Designing a nanobody against ribosomal protein bS6

The target is small ribosomal subunit protein bS6 from Patulibacter: MAAPAPSYDLVLLLHASAEDEARQKLAVDLDKLIQGQGTILEGREWGVRQLAYPIGDETKAEYRVFRFQGPAELLNELNRQLKINDVVLRHRIIKLQRNPVDLPDLAEIDAAAAAAA

The starting nanobody, numbered sequentially along its chain, is: EVQLVESGGGLVQPGGSLRLSCAASGFTVSRFPMAWFRQAPGKEREGVSGINIKRGSTYYADSVKGRFTISSDNAKNTVYLQMNSLRPEDTAVYYCARGVLFSEVGLKESNYAYWGKGTLVTVSS

Predicted structure:
């Protein structure tokens, strides 16, 4: 077996006021895009959270994470489509090491936030 | 490649029971929303039951609530639908579906991206 394909985390910050229909359309579109060229491994919802710094007029955002594998072409297409998506406040694709740390669940994120406060 | 293979369908008398299985490959069932849909002859496909193991939630159509139970065996990467107190109106082809991540609770067909070929359940005297 050759070494595994590269893995990434797509971290999405969505407008907290985004409508459910638009949020659902984004989810469907991302599933099709990623599964068409790669593989979605898992995802996490971290809920609406305060931003460390405002982004434009926004002080909070809904956080979602997709963990996926795929070729560089997929990253390029993700960056292109997410940059122009009205639901997406910000996105970041992070390349993972070969043995990535498991994505924290909401309870772990809430606990870490409480400890830091 | 995502694959879903349903099994366990067959002919059963009213009041009987069946357990449907959905063996999944190409993804981990505990990491995605999963659901059963059904399509009776001449009708549109409708949602029956769903499970989101990560959120710890299950949901059922009103017509099957209390009679059907959705569950999973994560070690076998398999989702089940236990169907009890079956009625003639439960006759349909039953489909397993993998949902889109972050779909809200619901049995809306558009929230599901991958589908099995189905297994036929016939409830008849």
């Amino acid at each position: 077996m050759a070494a595994p394909a590269p893995s990434y985390d797509l971290v999405l910050l969505l407008h907290a006021s985004a409508e459910d229909e638009a949020r659902q359309k984004l989810a469907v579109d991302l599933d099709k895009l990623i599964q068409g060229q790669g593989t979605i491994l898992e995802g996490r919802e971290w809920g609406v959270r305060q931003l460390a710094y405002p982004i434009g007029d926004e002080t909070k955002a809904e956080y979602r994470v997709f963990r996926f594998q795929g070729p560089a072409e997929l990253l390029n297409e993700l960056n292109r489509q997410l940059k122009i998506n009205d639901v997406v406040l910000r996105h970041r694709i992070i390349k993972l090491q070969r043995n990535p740390v498991d994505l924290p669940d909401l309870a772990e994120i809430d606990a870490a936030a409480a400890a830091a406060a | 490649e995502v694959q879903l293979v349903e099994s366990g369908g067959g002919l059963v008398q009213p009041g009987g029971s069946l357990r449907l299985s959905c063996a999944a490959s190409g993804f981990t069932v505990s990491r995605f929303p999963m659901a059963w849909f059904r399509q009776a002859p001449g009708k549109e496909r409708e949602g029956v039951s769903g499970i989101n193991i990560k959120r710890g939630s299950t949901y059922y159509a009103d017509s099957v609530k209390g009679r059907f139970t959705i569950s999973s065996d994560n070690a076998k990467n398999t989702v089940y639908l236990q169907m009890n107190s079956l009625r003639p109106e439960d006759t349909a082809v039953y489909y397993c579906a993998r949902g889109v991540l972050f779909s809200e609770v619901g049995l809306k067909e558009s929230n599901y991206a991958y589908w099995g070929k189905g297994t036929l359940v016939t409830v008849s005297s």

Every structure and binding outcome here comes from computation, not experiment.

1. Is R31S + F102G + S103R an upgrade on the starting design? No, it is a predicted downgrade. In the binder's CDR1, R31 forms a salt bridge with target E42, which serine cannot keep. In CDR3, F102 lies against target G43, R44, E45, R64 and F66, a patch glycine hardly reaches. The pose shifts, and the new R103 pairs with target D20, E45 and E62 but also approaches the positive R64. Its salt bridges apparently do not offset the losses, so the starting design remains the baseline.

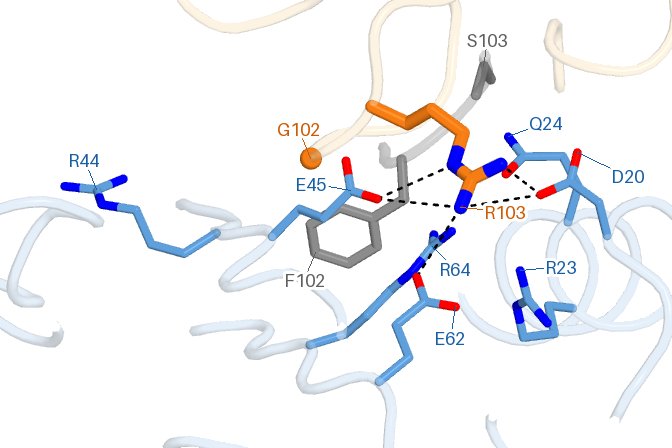
F102G and S103R near target D20, E45, E62 and R64, with old side chains in gray, new ones in orange and target residues in blue. Each close-up shows one of several predicted models, with close polar atoms joined by dashes; some don't hold up in repeat predictions, and the text doesn't count them.

2. Does F32L + Y114S improve, impair or maintain binding? It likely impairs it severely, as the model finds no reliable placement for the binder. In the baseline, binder F32 rests on I40 in a target strand, and Y114, at the end of CDR3, rests on Q35 in a target helix. Smaller side chains may cover these surfaces poorly, though either replacement could be responsible.

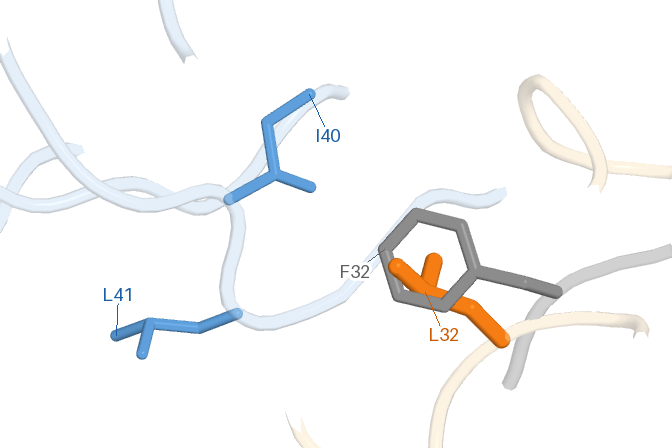
F32L beside target I40 and L41.

3. Does R31N + F102Q weaken or strengthen the binder's grip? It strengthens it in the prediction, and this design becomes the baseline. Binder N31 trades the salt bridge with target E42 for a hydrogen bond to the backbone of target L41. Q102 gives up most of the ring's contacts but makes a backbone-to-backbone hydrogen bond with target G43. In the shifted pose, binder K54 pairs with E42 and L101 covers the patch F102 occupied, while the R55 bridge to target E45 and the N111 hydrogen bond to target Q24 disappear. Bonding to the strand's backbone plausibly helps, although the credit belongs to the pair.

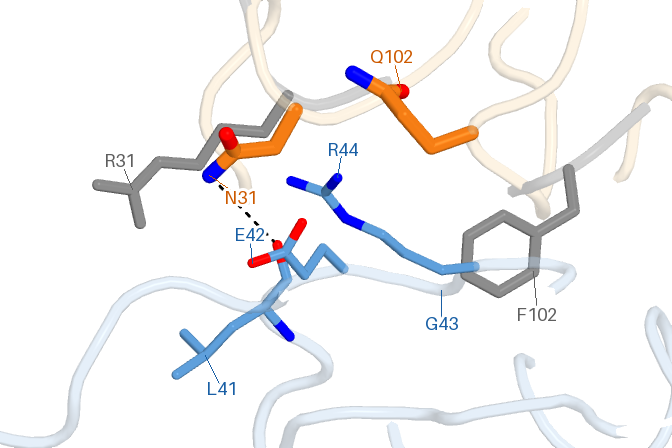
F102Q and R31N along target L41, E42, G43 and R44, with the old binder laid onto the new pose.

4. What would you anticipate from S103N + N111S + A113D? A steep predicted decline, with no dependable pose. Binder S103 and N111 only graze target E45 and Q24, whereas A113 sits against target V28 and hydrogen-bonds through its backbone to target K32. Aspartate would bring a charge against that nonpolar valine, a possible cause that this triple replacement cannot isolate.

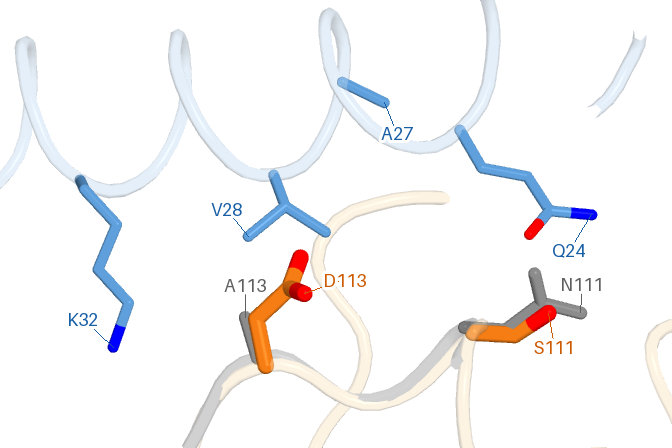
A113D and N111S near target Q24, V28 and K32, with the variant laid onto the earlier pose.

5. In which direction does R98Y + Y114W move binding? Sharply downward in the model, which cannot settle on a complex. Both CDR3 positions engage D31 on the target helix, R98 through a salt bridge and Y114 through a hydrogen bond. Tyrosine at 98 removes the positive charge, and tryptophan at 114 adds bulk without a hydroxyl, so D31 may be left without suitable partners.

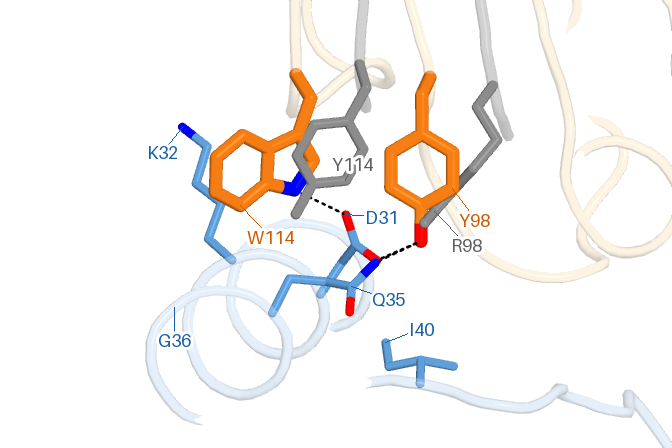
Y114W and R98Y near target D31, K32 and Q35.

6. After R98K + Y114R, does the binder attach better? No, it is predicted to attach less well. Binder K98 preserves the salt bridge with target D31, but R114 only brushes D31 and Q35, where tyrosine offered a hydrogen bond and a ring. Binder A113 also loses its bond to target K32. The pose survives, perhaps because 98 stays positive, yet extra charge at 114 seems a poor substitute for a close fit.

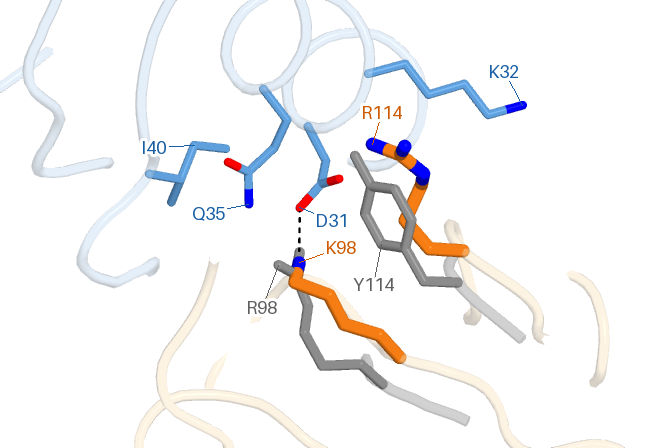
Y114R and R98K near target D31, K32 and Q35.

7. Is R98S + L101I an upgrade? No, it is a large predicted downgrade, with the binder's position left uncertain. Serine is too short and lacks the charge to replace R98's bridge to target D31. Binder L101 fits against target G43, R44, E45, R64 and F66, and isoleucine, which branches closer to the backbone, may fit differently. The two effects cannot be separated.

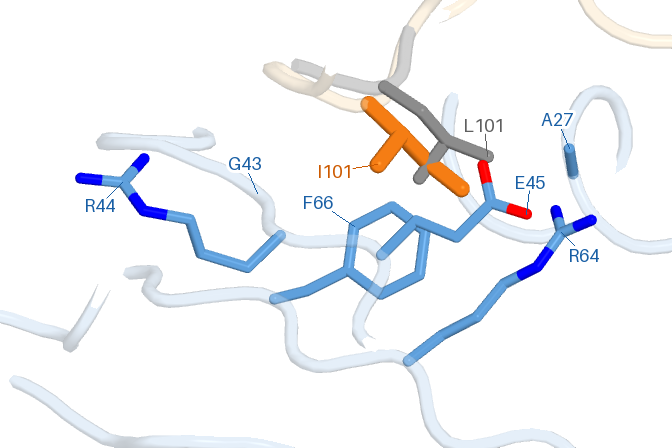
L101I among target G43, R44, E45, R64 and F66.

8. Would you expect G26D + F32S + Y114S to improve, impair or maintain binding? It likely impairs it greatly, though a pose is still found. Binder F32 spans target I40, L41 and E42, and serine keeps none of that contact. S114 loses the hydrogen bond to target D31 and the contact with Q35. CDR1 position 26 stays at the fringe, near target T39, so the missing rings are the likelier explanation.

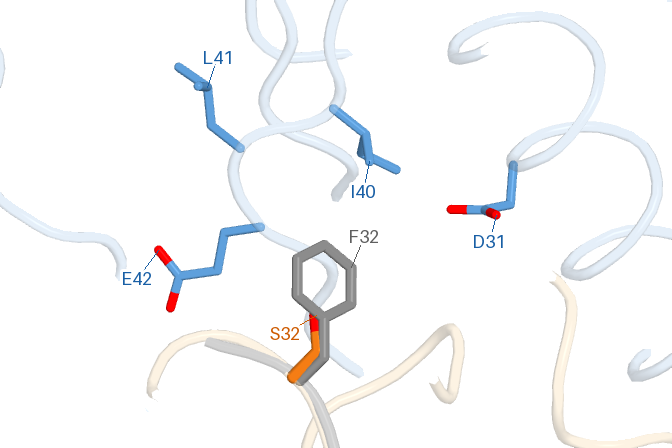
F32S near target D31, I40, L41 and E42.

9. Does G26R + S103I + N111G loosen or tighten the grip? It loosens it, by prediction. Binder R26 hardly meets the target, I103 gains contact with target Q24, and G111 loses asparagine's faint touch there. Elsewhere, binder R55 regains its bridge to target E45 and Q102 bonds to the backbone of target R44, but F32, V100 and L101 lose contact with target E42, F66 and G43, respectively. These mixed changes do not clearly explain the result.

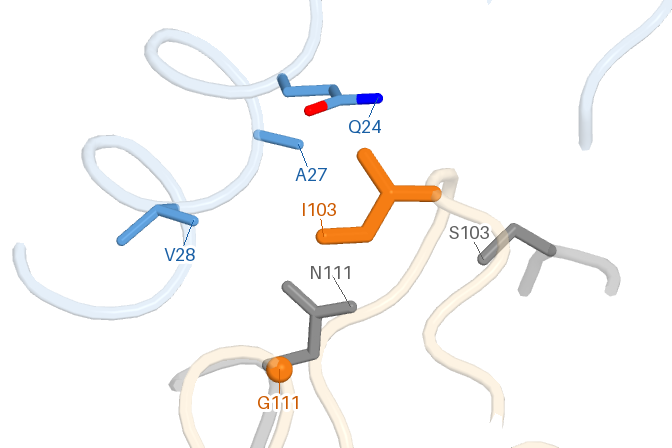
S103I and N111G near target Q24, A27 and V28, with the old binder laid onto the new pose.

10. If you tried F32I + Y114S, what would follow? A large predicted decline, with no trustworthy complex. Isoleucine keeps binder position 32 hydrophobic but lacks the flat ring that covers target I40 through E42, and serine again removes the tyrosine that bonds to target D31. Leucine, serine and isoleucine at 32 have each come with Y114S, so the importance of either ring alone is unresolved.

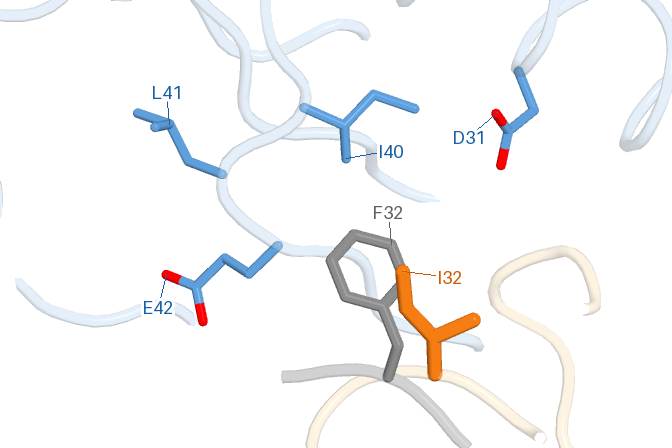
F32I near target D31, I40, L41 and E42.

11. Which way does binding go with S103G + E104K + N111Y? Upward, in the prediction, and this design becomes the baseline. Binder E104 has no lasting target contact, whereas K104 lies against target E45 and forms a salt bridge with it. Y111 settles onto target Q24, which asparagine only skimmed, and G103 stays marginal. A complementary charge and a broader side chain plausibly outweigh the loss of binder L101's contact with E45 and A113's bond to target K32, though no single replacement can claim the gain.

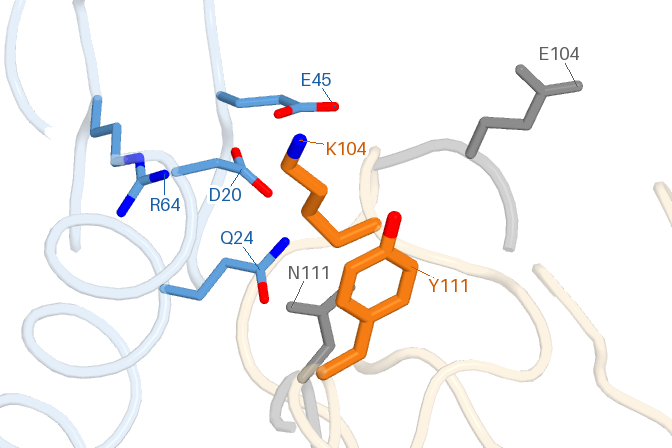
E104K and N111Y near target Q24, E45 and R64, with the old binder laid onto the new pose.

12. Does the binder attach better after R98F + A113W? No, it is predicted to attach far less well, and no convincing pose emerges. Phenylalanine cannot form binder R98's salt bridge with target D31, and tryptophan may crowd the helix where the small A113 meets target V28. Every uncharged residue tried at 98 has coincided with an uncertain pose, although always alongside another replacement.

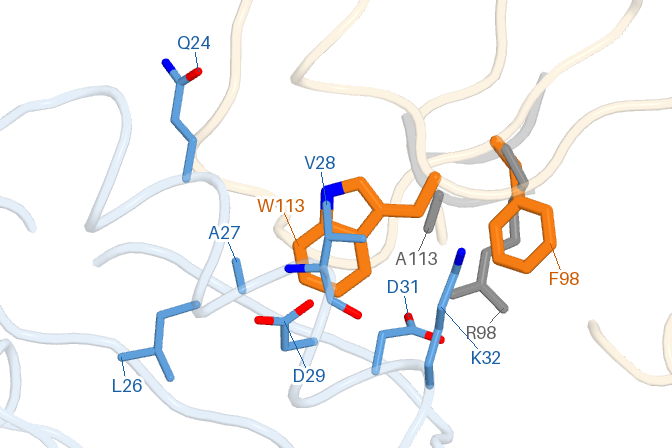
A113W and R98F near target A27, V28, D31 and K32, with the variant laid onto the earlier pose.

13. Is R55E + V105I an upgrade? No, the prediction is more of a sidegrade. In the baseline, R55 in CDR2 only grazes D105 in a target loop, and glutamate makes no lasting contact. Binder position 105 stays off the target as either valine or isoleucine. Binder A113 recovers its bond to target K32 while K104 nears the like-charged target R64, with no clear net effect. The baseline stays.

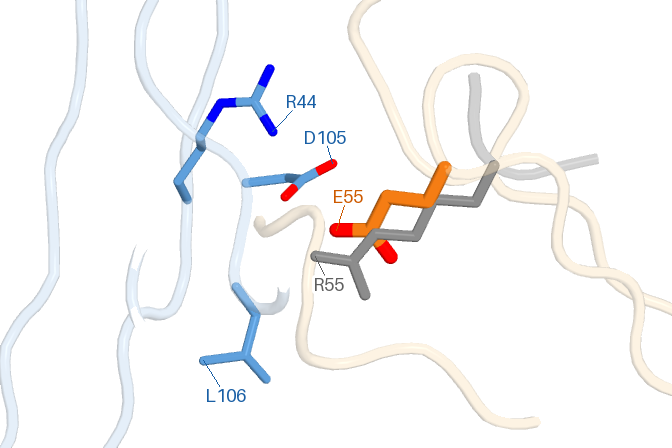
R55E near target R44, D105 and L106.

14. Does V29I + R55E improve, impair or maintain binding? It likely maintains it, and neither replacement is carried forward. Position 29 in the binder's CDR1 has no regular target contact before or after, and E55 again gives up only a glancing approach to target D105. Even a charge reversal appears to matter little this far out on the rim.

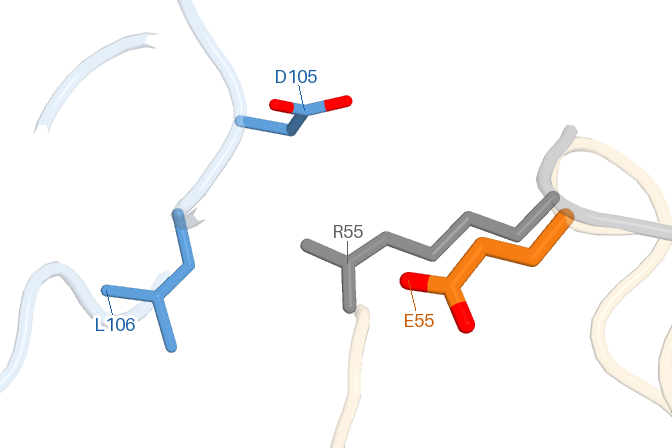
R55E near target D105 and L106.

15. Does F32L + Q102Y + Y111N weaken or strengthen the grip? It weakens it greatly in the model, leaving the pose unresolved. In the baseline, binder F32 covers target I40 through E42, Q102 hydrogen-bonds to target E42 and the backbone of G43, and Y111 lies on target Q24. All of these positions change at once. The starting design holds a pose with a ring at 102 and asparagine at 111, which casts some suspicion on F32L without proving it.

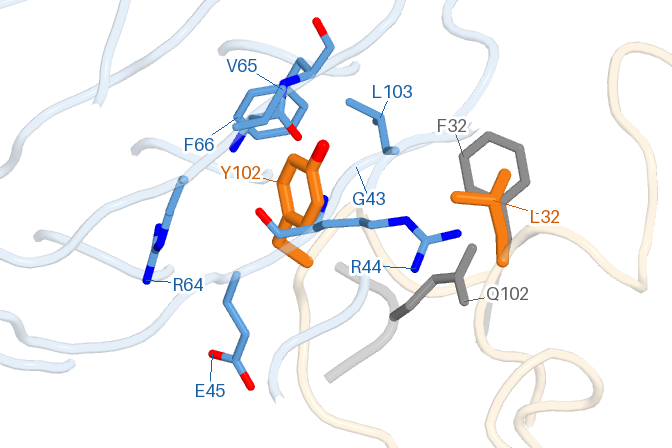
Q102Y and F32L with target G43, R44, E45, R64 and F66, the variant laid onto the earlier pose.

The best overall is design 11, which carries R31N + F102Q + S103G + E104K + N111Y. It has a confidently modelled interface and is predicted to bind far better than the starting nanobody.

Its sequence is: EVQLVESGGGLVQPGGSLRLSCAASGFTVSNFPMAWFRQAPGKEREGVSGINIKRGSTYYADSVKGRFTISSDNAKNTVYLQMNSLRPEDTAVYYCARGVLQGKVGLKESYYAYWGKGTLVTVSS

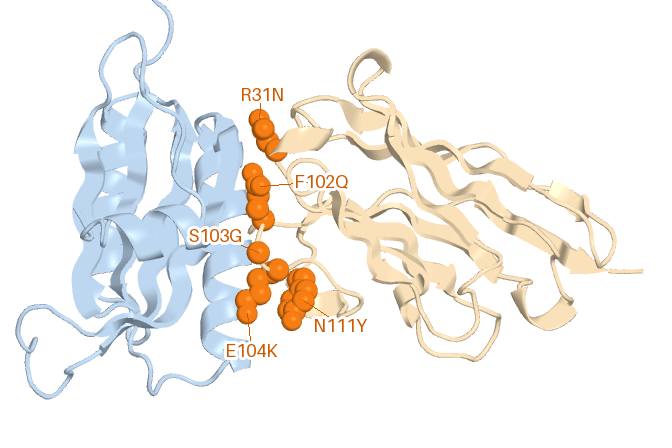
The final complex, with the target in pale blue, the binder in pale orange and side chains that differ from the start as orange spheres.

The predictions favor a binder that holds a target helix and the neighboring strands together. On the helix, they favor a positive residue at binder position 98, arginine in the best design, and tyrosine at 114, both engaging target D31. A small alanine at 113 fits against target V28, and tyrosine at 111 covers target Q24. Between helix and strands, the binder's hydrophobic V100 and L101 both contact target A27 and F66.

Along the strand, they favor phenylalanine at binder position 32 over target I40 through E42, with polar N31 and Q102 bonding to the backbone at target L41 and G43. Lysines at binder positions 54 and 104 complement target E42 and E45. Binder positions 29, 55 and 105 appear tolerant of the replacements tried.

The predictions argue against removing the charge at binder position 98, replacing F32 or Y114, and putting bulk or negative charge at 113. Because every design combines replacements, these preferences are inferences from groups of changes.